# Designing a minibinder against a Roseobacteraceae response regulator

The target is a response regulator receiver domain-containing protein from Roseobacteraceae.

Target sequence: MTQLSSILHVEDDADIREIARLALEMIGGLQVDQYAGGKAALDAAPSLTPDLLLLDQMMPEMSGEETLGKLREFDHLKTVPAIFMTAQTEDSSHALMARTDAIGFVTKPFDPMTLTDQLRDMLAEHDT

Starting binder sequence: PKPPRRLKSEEEREKDLERVVKLYEKVKKRKDKGGDGGSEYTDVLIQQLEQLIKALEEKLEKED

Predicted starting complex, target first:
């Protein structure tokens, strides 16, 4: 069972990124390494050891799906669970799940009080 | 190896509350400056920040 303590988070909106950091760190007690886009996350990836990849899907230049694909090119990240954050419809989110190895998605707007528990529940279900 | 989770001190939690309040004020001023043109996006941010502020205030009130 994967224990959640460290997240690689990619989100291009600075306000959403800060709210997520506060929710995950202050409420969830997690370490969060955050990046404003896929390229920045890829540049940092060799030095990171996250327990979870949390990727916003709708980002300019590089989508969350594209970012995940490129992160999977690093050996140490090939099996790290991935969860998308998305405002898309449930049908679009399930299609995204079918195209990737992501284990779930979180709909935006997210609840900062329950976000960490939501992620932990997804990880627990995946590990079964 | 991943570092274990650590408990934050009361001083650290007070600083976190200050960060949340500052961001709340920033977003609130953005909405006020826009008049009735406030976006659905800005309203969501305000709601999220109000939830965080309430939670942090409650934790601080319950600890000596």
């Amino acid at each position: 069972m994967t224990q959640l303590s460290s997240i690689l988070h990619v989100e291009d909106d600075a306000d959403i990124r800060e709210i997520a950091r506060l929710a995950l760190e202050m409420i969830g007690g997690l370490q969060v390494d955050q990046y404003a886009g896929g390229k920045a996350a890829l540049d940092a990836a060799p030095s990171l050891t996250p327990d979870l990849l949390l990727l916003d899907q709708m980002m300019p230049e590089m989508s969350g799906e594209e970012t995940l694909g490129k992160l999977r090119e690093f050996d140490h990240l090939k099996t790290v669970p991935a969860i998308f954050m998305t405002a898309q419809t449930e049908d679009s989110s399930h299609a995204l799940m079918a195209r990737t190895d992501a284990i779930g998605f979180v709909t935006k707007p997210f609840d900062p009080m329950t976000l960490t528990d939501q992620l932990r529940d997804m990880l627990a279900e995946h590990d079964t | 190896p991943k570092p274990p989770r650590r408990l934050k001190s009361e001083e650290e939690r007070e600083k976190d509350l200050e960060r949340v309040v500052k961001l709340y004020e920033k977003v609130k001023k953005r909405k006020d400056k826009g008049g009735d043109g406030g976006s659905e996006y800005t309203d969501v941010l305000i709601q999220q920040l109000e939830q965080l502020i309430k939670a942090l205030e409650e934790k601080l009130e319950k600890e000596d």

All structures and outcomes here are predicted rather than measured, and real binding may differ.

## The nonpolar surface from target M26 to P112

Binder residues D16, on helix 1, and L56, on helix 2, both rest against target M26. What does D16I+L56M do?

The variant scores below the starting design, which stays as the parent sequence, the best design so far and the basis for the next round. The variant cannot be placed reliably on the target, so no contacts explain the result.

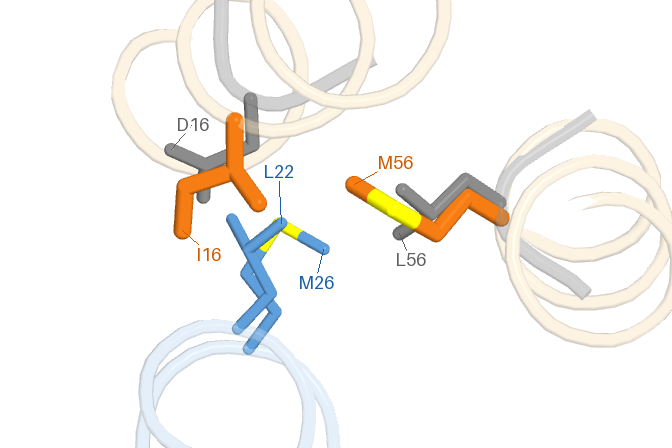
D16I+L56M overlaid on the parent's pose near target L22 and M26, with old side chains in gray, new ones in orange and target residues in blue. The close-ups each come from a single predicted structure, whose polar contacts are dashed; the description keeps to bonds found in a majority of the models.

Binder V20 touches target L22, while binder L52 meets target I27 and P112. How does V20T+L52D fare?

It is predicted to be damaging and is dropped. No clear binding arrangement emerges, plausibly because a hydroxyl and a carboxylate would have to shed water to sit against nonpolar side chains.

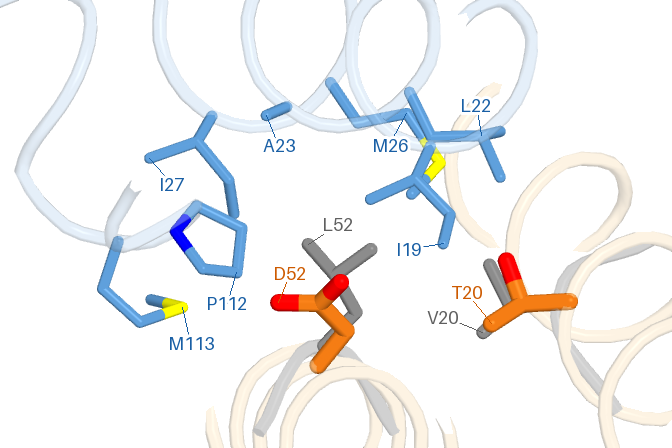
V20T+L52D overlaid on the parent's pose, with target L22, I27 and P112.

Binder Q48 lies against target I19 and P112 and hydrogen bonds to the backbone of target F110, whereas binder K2 sits in a loop with no steady partner. What follows from K2F+Q48D?

The variant is expected to be a weaker binder, and its placement is uncertain. Aspartate is shorter than glutamine and has no amide to donate a hydrogen bond, so it may lose the backbone link. The parent sequence stands.

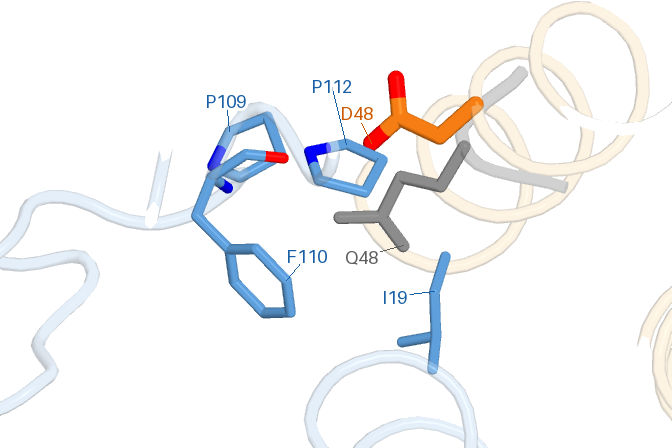
Q48D beside target I19, P109, F110 and P112.

Binder R19 sits near the like charge of target R21, binder R30 forms a salt bridge with target D15, and binder Q48 holds the target F110 backbone. What happens with R19K+R30L+Q48K?

The set is computed to be unfavorable and is discarded. It has no dependable pose, but leucine cannot form a salt bridge, and lysine may not reproduce glutamine's hydrogen bond.

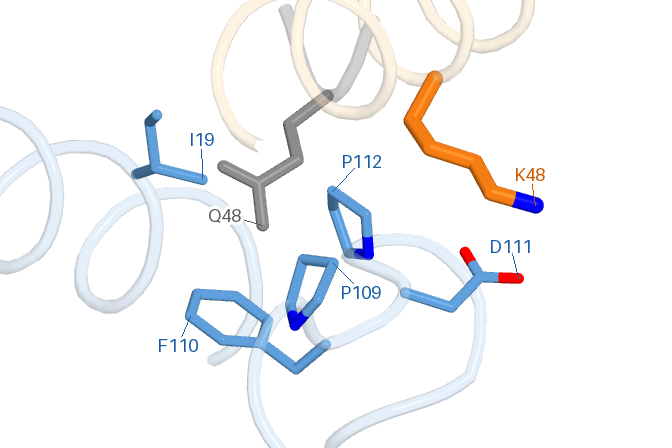
Q48K with target I19 and the loop from P109 to P112.

## The acidic residues and the helix beside them

With binder K2 lacking a stable contact and binder D16 touching target M26, how does K2F+D16R compare?

It scores below the parent sequence and is left behind. Arginine might seem suited to nearby target E25, but the prediction offers no trustworthy arrangement to support that pairing or explain the loss.

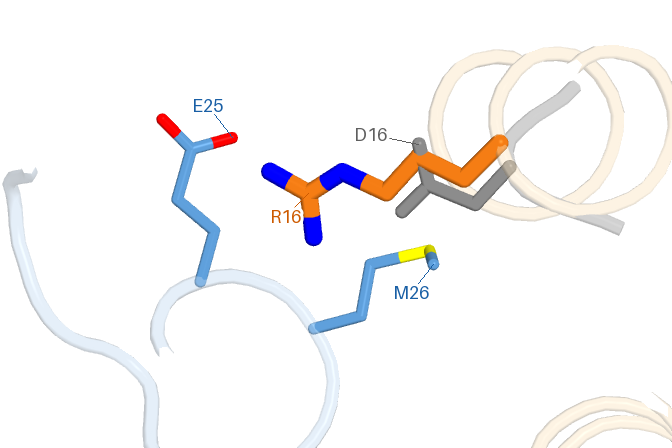
D16R near target E25 and M26.

Binder L45 leans on target D15 and I19, and binder A55 touches target M113. What is the effect of L45K+A55Y?

The pair is predicted to be advantageous and enters the parent sequence. Binder K45 forms salt bridges with target D13 and D15 while lying along I16 and I19, and binder Y55 spans target I27 and M113. Lysine probably suits this spot because its hydrocarbon stem covers nonpolar surface while its tip reaches the acids, though either substitution could drive the gain.

Elsewhere, binder R19 gains a salt bridge with target E18, binder K26 loses its bridge to target D15, and binder Y41 leaves target I16.

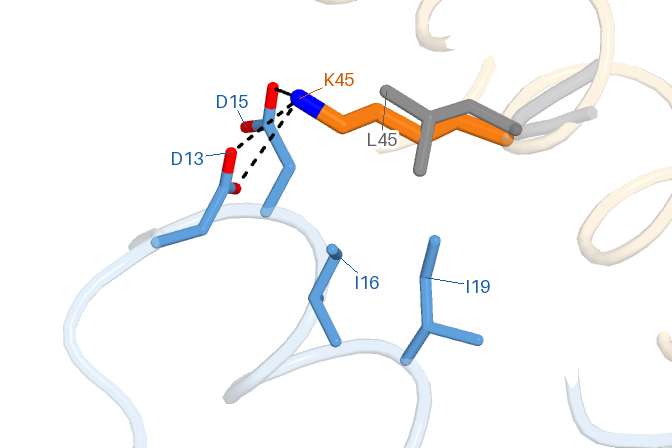
L45K among target D13, D15, I16 and I19.

Binder K8 only grazes target E25 and M26, binder D16 touches target M26, and binder D43 has no regular partner. What comes of K8F+D16F+D43Q?

This variant is expected to be a stronger binder, and all three substitutions are carried forward. Binder F8 now rests on target M26, binder F16 covers target E25 and M26, and binder Q43 remains unengaged. Aromatic rings associate well with methionine, a likely reason for the gain, although the contributions cannot be separated.

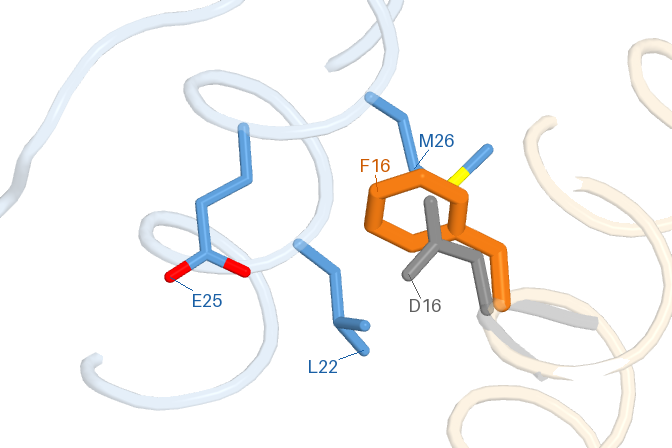
D16F with target L22, E25 and M26.

Binder R6 hydrogen bonds to the backbone of target E25, and binder F16 covers target E25 and M26. Binder R19, though close to target R21, bridges target E18 and E25 and touches L22. How does R6S+F16L+R19F turn out?

It is predicted to be severely harmful and is not kept. With no credible pose to inspect, the likely costs are the lost arginine interactions and the missing ring at binder position 16.

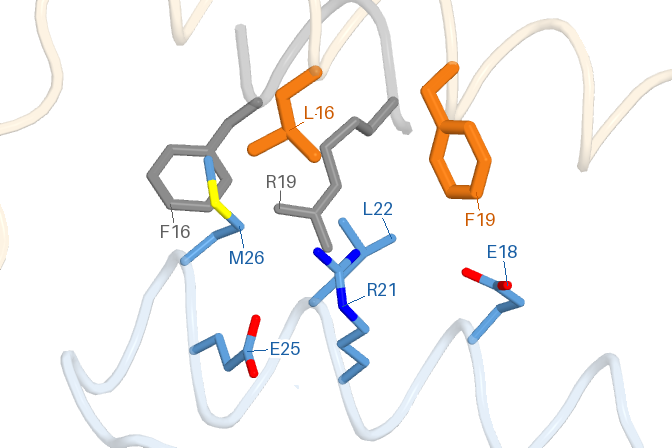
F16L+R19F facing target E18, R21, L22, E25 and M26.

Binder L23 touches target E18, and binder K45 pairs with target D13 and D15 while lying on I16 and I19. Where does L23A+K45F land?

It scores far below the parent sequence, which is retained. The binding geometry is unresolved, but phenylalanine cannot pair with acids, and alanine may leave a gap beside target E18.

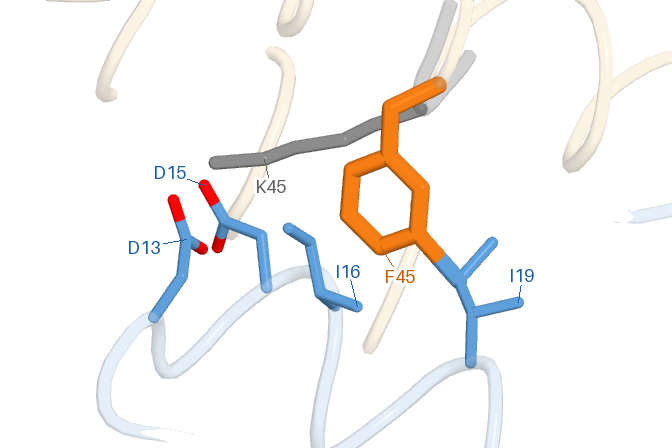
K45F with target D13, D15, I16 and I19.

## Around target M26, P112 and M113

Binder L52 now sits between target A23 and P112, and binder Y55 reaches target M26, I27 and M113. What does L52I+Y55A bring?

The pair is computed to be highly unfavorable and is rejected. No firm placement is found. Removing the ring probably uncovers nonpolar surface, and isoleucine, which branches nearer the backbone, may fit differently from leucine.

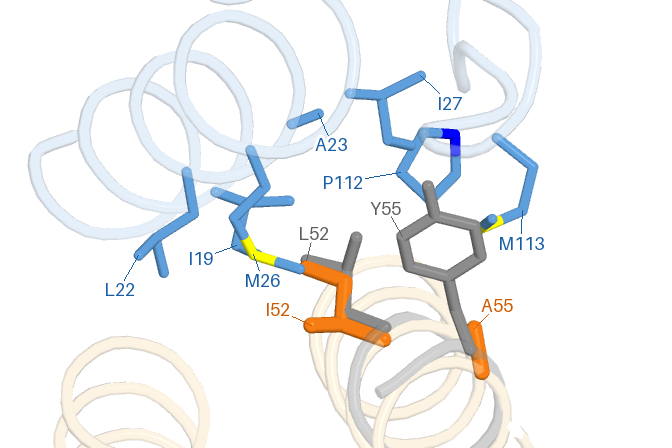
L52I+Y55A overlaid on the parent's pose, with target A23, M26, I27, P112 and M113.

Binder F8 touches target M26, binder F16 touches target E25 and M26, and binder Q51 lies on target P112 and M113. How does the design respond to F8T+F16Y+Q51M?

The set is predicted to be tolerated, about level with the parent sequence, and is not adopted. Binder T8 has no steady contact, while binder Y16 keeps the old partners and adds target L22 and a hydrogen bond to target E25. Binder M51 has the same neighbors as the glutamine. Gains and losses may cancel.

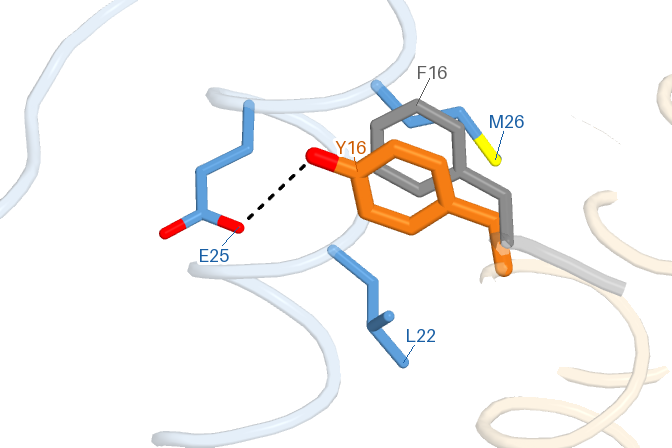
F16Y beside target L22, E25 and M26.

Given that binder K45 bridges target D13 and D15, and binder L52 fits against target A23 and P112, what should K45R+L52W do?

The variant is expected to be a much weaker binder and is set aside. Its position on the target is unclear. Tryptophan may be too bulky for leucine's space, though arginine, despite keeping the charge, could also fit poorly.

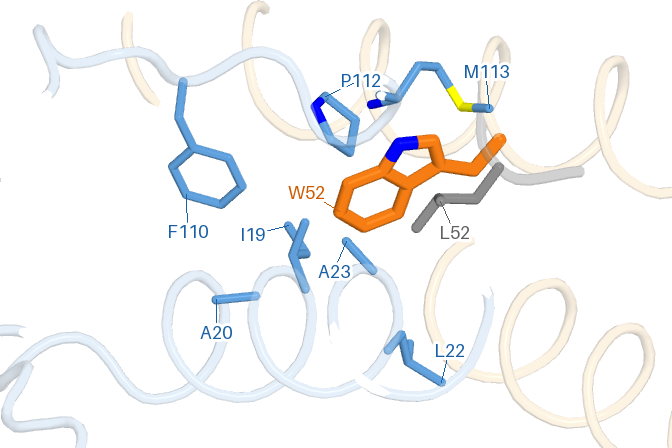
L52W overlaid on the parent's pose among target I19, L22, A23, F110 and P112.

Binder R13 makes no lasting contact, and binder Q51 rests on target P112 and M113. What results from R13Y+Q51L?

The pair is predicted to be helpful and joins the parent sequence. Binder L51 keeps both partners, binder Y13 brushes target M26, and binder F8 gains contact with target E25. Leucine plausibly matches proline and methionine better than a polar amide does, but the tyrosine may contribute too.

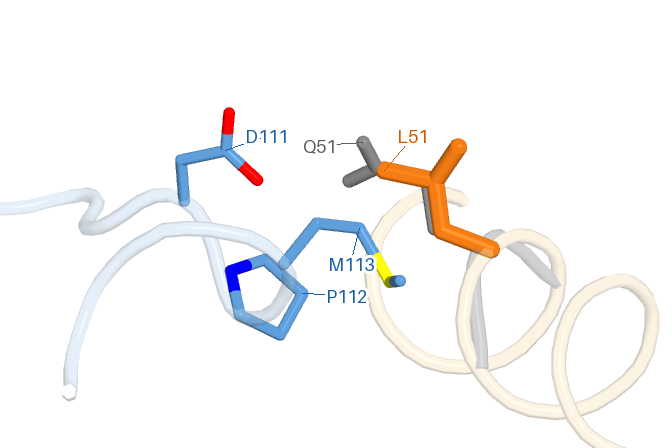
Q51L next to target D111, P112 and M113.

## Along the target helix and across to the F110 loop

Binder L7 skims the target from M26 to G29, and binder L23 meets target E18. What is the outcome of L7F+L23A?

It is predicted to be very damaging, with no convincing pose, so the parent sequence is unchanged. Both rounds containing L23A fall sharply, suggesting that this leucine supports the interface or the binder's own fold, although neither round isolates it.

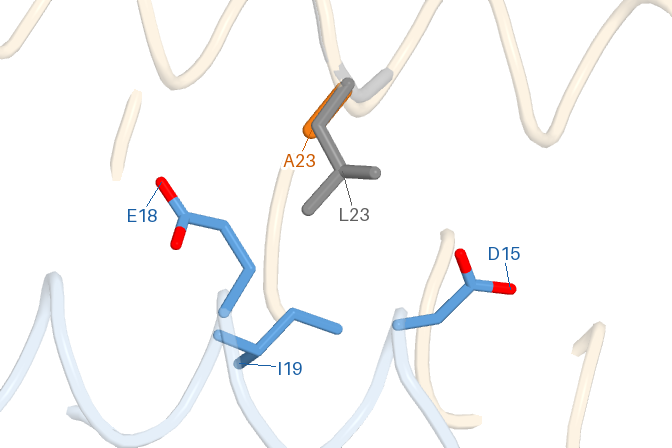
L23A overlaid on the parent's pose near target D15, E18 and I19.

Binder L56 touches target M26, while binder K62, in the terminal loop, has no consistent partner. How does L56A+K62E perform?

The variant scores above the parent sequence and replaces it. Binder A56 still touches target M26 and binder E62 stays unengaged, while binder F8 gains target G29 and binder Y13 settles against target M26. The smaller alanine may make room for these rings, though an effect of the charge reversal cannot be excluded.

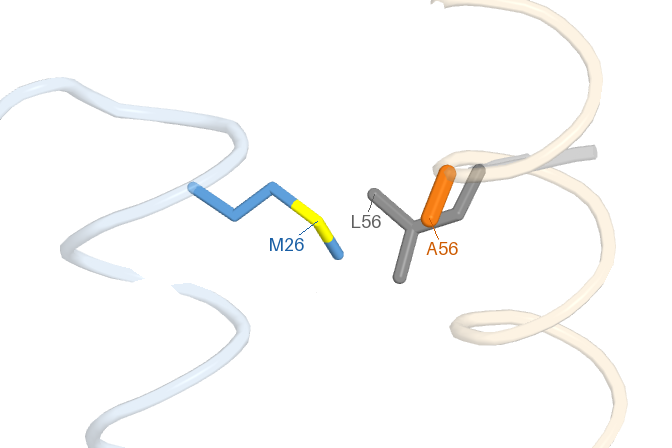
L56A beside target M26.

Binder F16 covers target E25 and M26, and binder L49 touches target I19. What difference does F16H+L49V make?

It is computed to be unfavorable and is dropped. Binder H16 keeps only target M26, binder V49 still meets target I19, and binder F8 loses target G29. New contacts form from binder L23 and L52 to target I19 and from binder V27 to target D15. The smaller side chains may let the binder shift toward target I19 at the expense of the fit around M26.

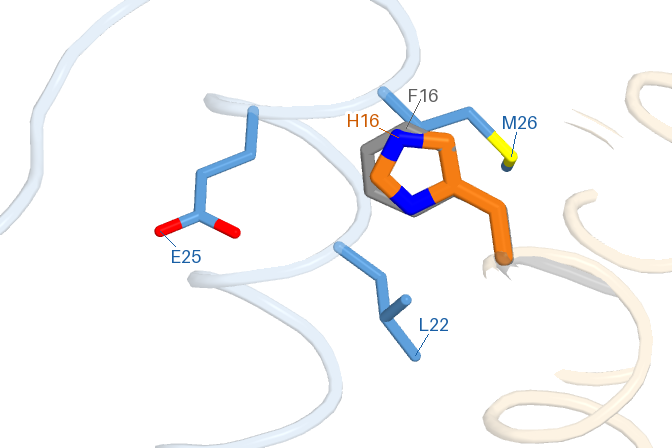
F16H with target L22, E25 and M26.

In the current parent sequence, binder L52 meets target A23, M26 and P112, and binder Y55 meets target M26, I27 and M113. What does L52I+Y55A do in this setting?

Once again it is predicted to be severely harmful and is rejected, but now there are contacts to read. Binder I52 keeps target P112 but trades A23 and M26 for I19 and L22, and binder A55 retains only target M113. Lost coverage of target M26 and I27 is a likely cause.

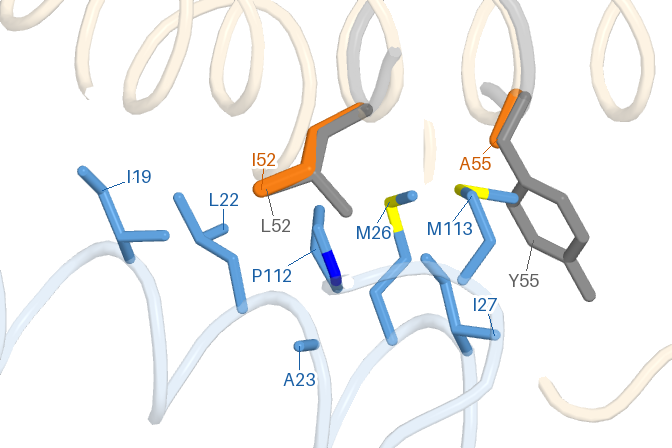
L52I+Y55A among target I19, L22, A23, M26, I27, P112 and M113.

Binder Q48 contacts target I19, P112 and the F110 backbone, and binder A56 touches target M26. How does Q48A+A56L compare?

The variant is expected to be a weaker binder and is not kept. Binder A48 touches only target P112, without the hydrogen bond. Binder L56 still meets target M26, but the contacts of binder F8 with target G29 and binder Y13 with target M26 vanish. Both arrived with L56A+K62E, so renewed crowding may add to the cost of losing glutamine.

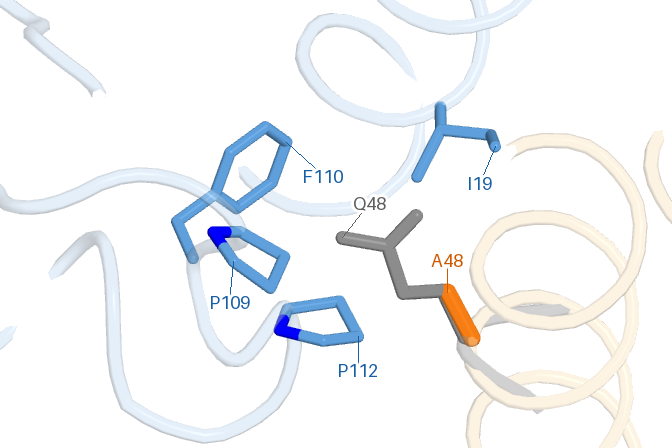
Q48A beside target I19, P109, F110 and P112.

## The whole interface

The best design carries K8F+R13Y+D16F+D43Q+L45K+Q51L+A55Y+L56A+K62E. It scores far above the starting design, and its interface is predicted with confidence.

Final binder sequence: PKPPRRLFSEEEYEKFLERVVKLYEKVKKRKDKGGDGGSEYTQVKIQQLELLIKYAEEKLEEED

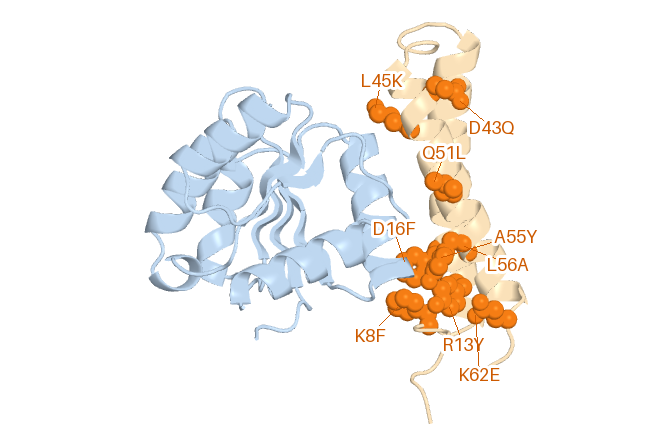
The final complex, with the target in pale blue, the binder in pale orange and side chains that differ from the start as orange spheres.

Because every round combines substitutions, the preferences of single positions are inferences. The predictions favor surrounding target M26 with aromatic rings at binder positions 8, 13, 16 and 55, alongside a small alanine at 56. Phenylalanine or tyrosine appears to suit position 16. Binder V20, L23, V44, L49, L51 and L52 supply aliphatic contacts to the target helix and the loop from P109 to M113.

Among polar residues, the predictions favor binder K45 against target D13 and D15, binder R30 against target D15, binder R19 between target E18 and E25, and binder Q48 at the target F110 backbone. They disfavor designs that strip those positive charges, put a charge or alanine at binder position 48, shrink binder L23 or Y55 to alanine, or replace binder L52 with a charged, differently branched or much larger side chain.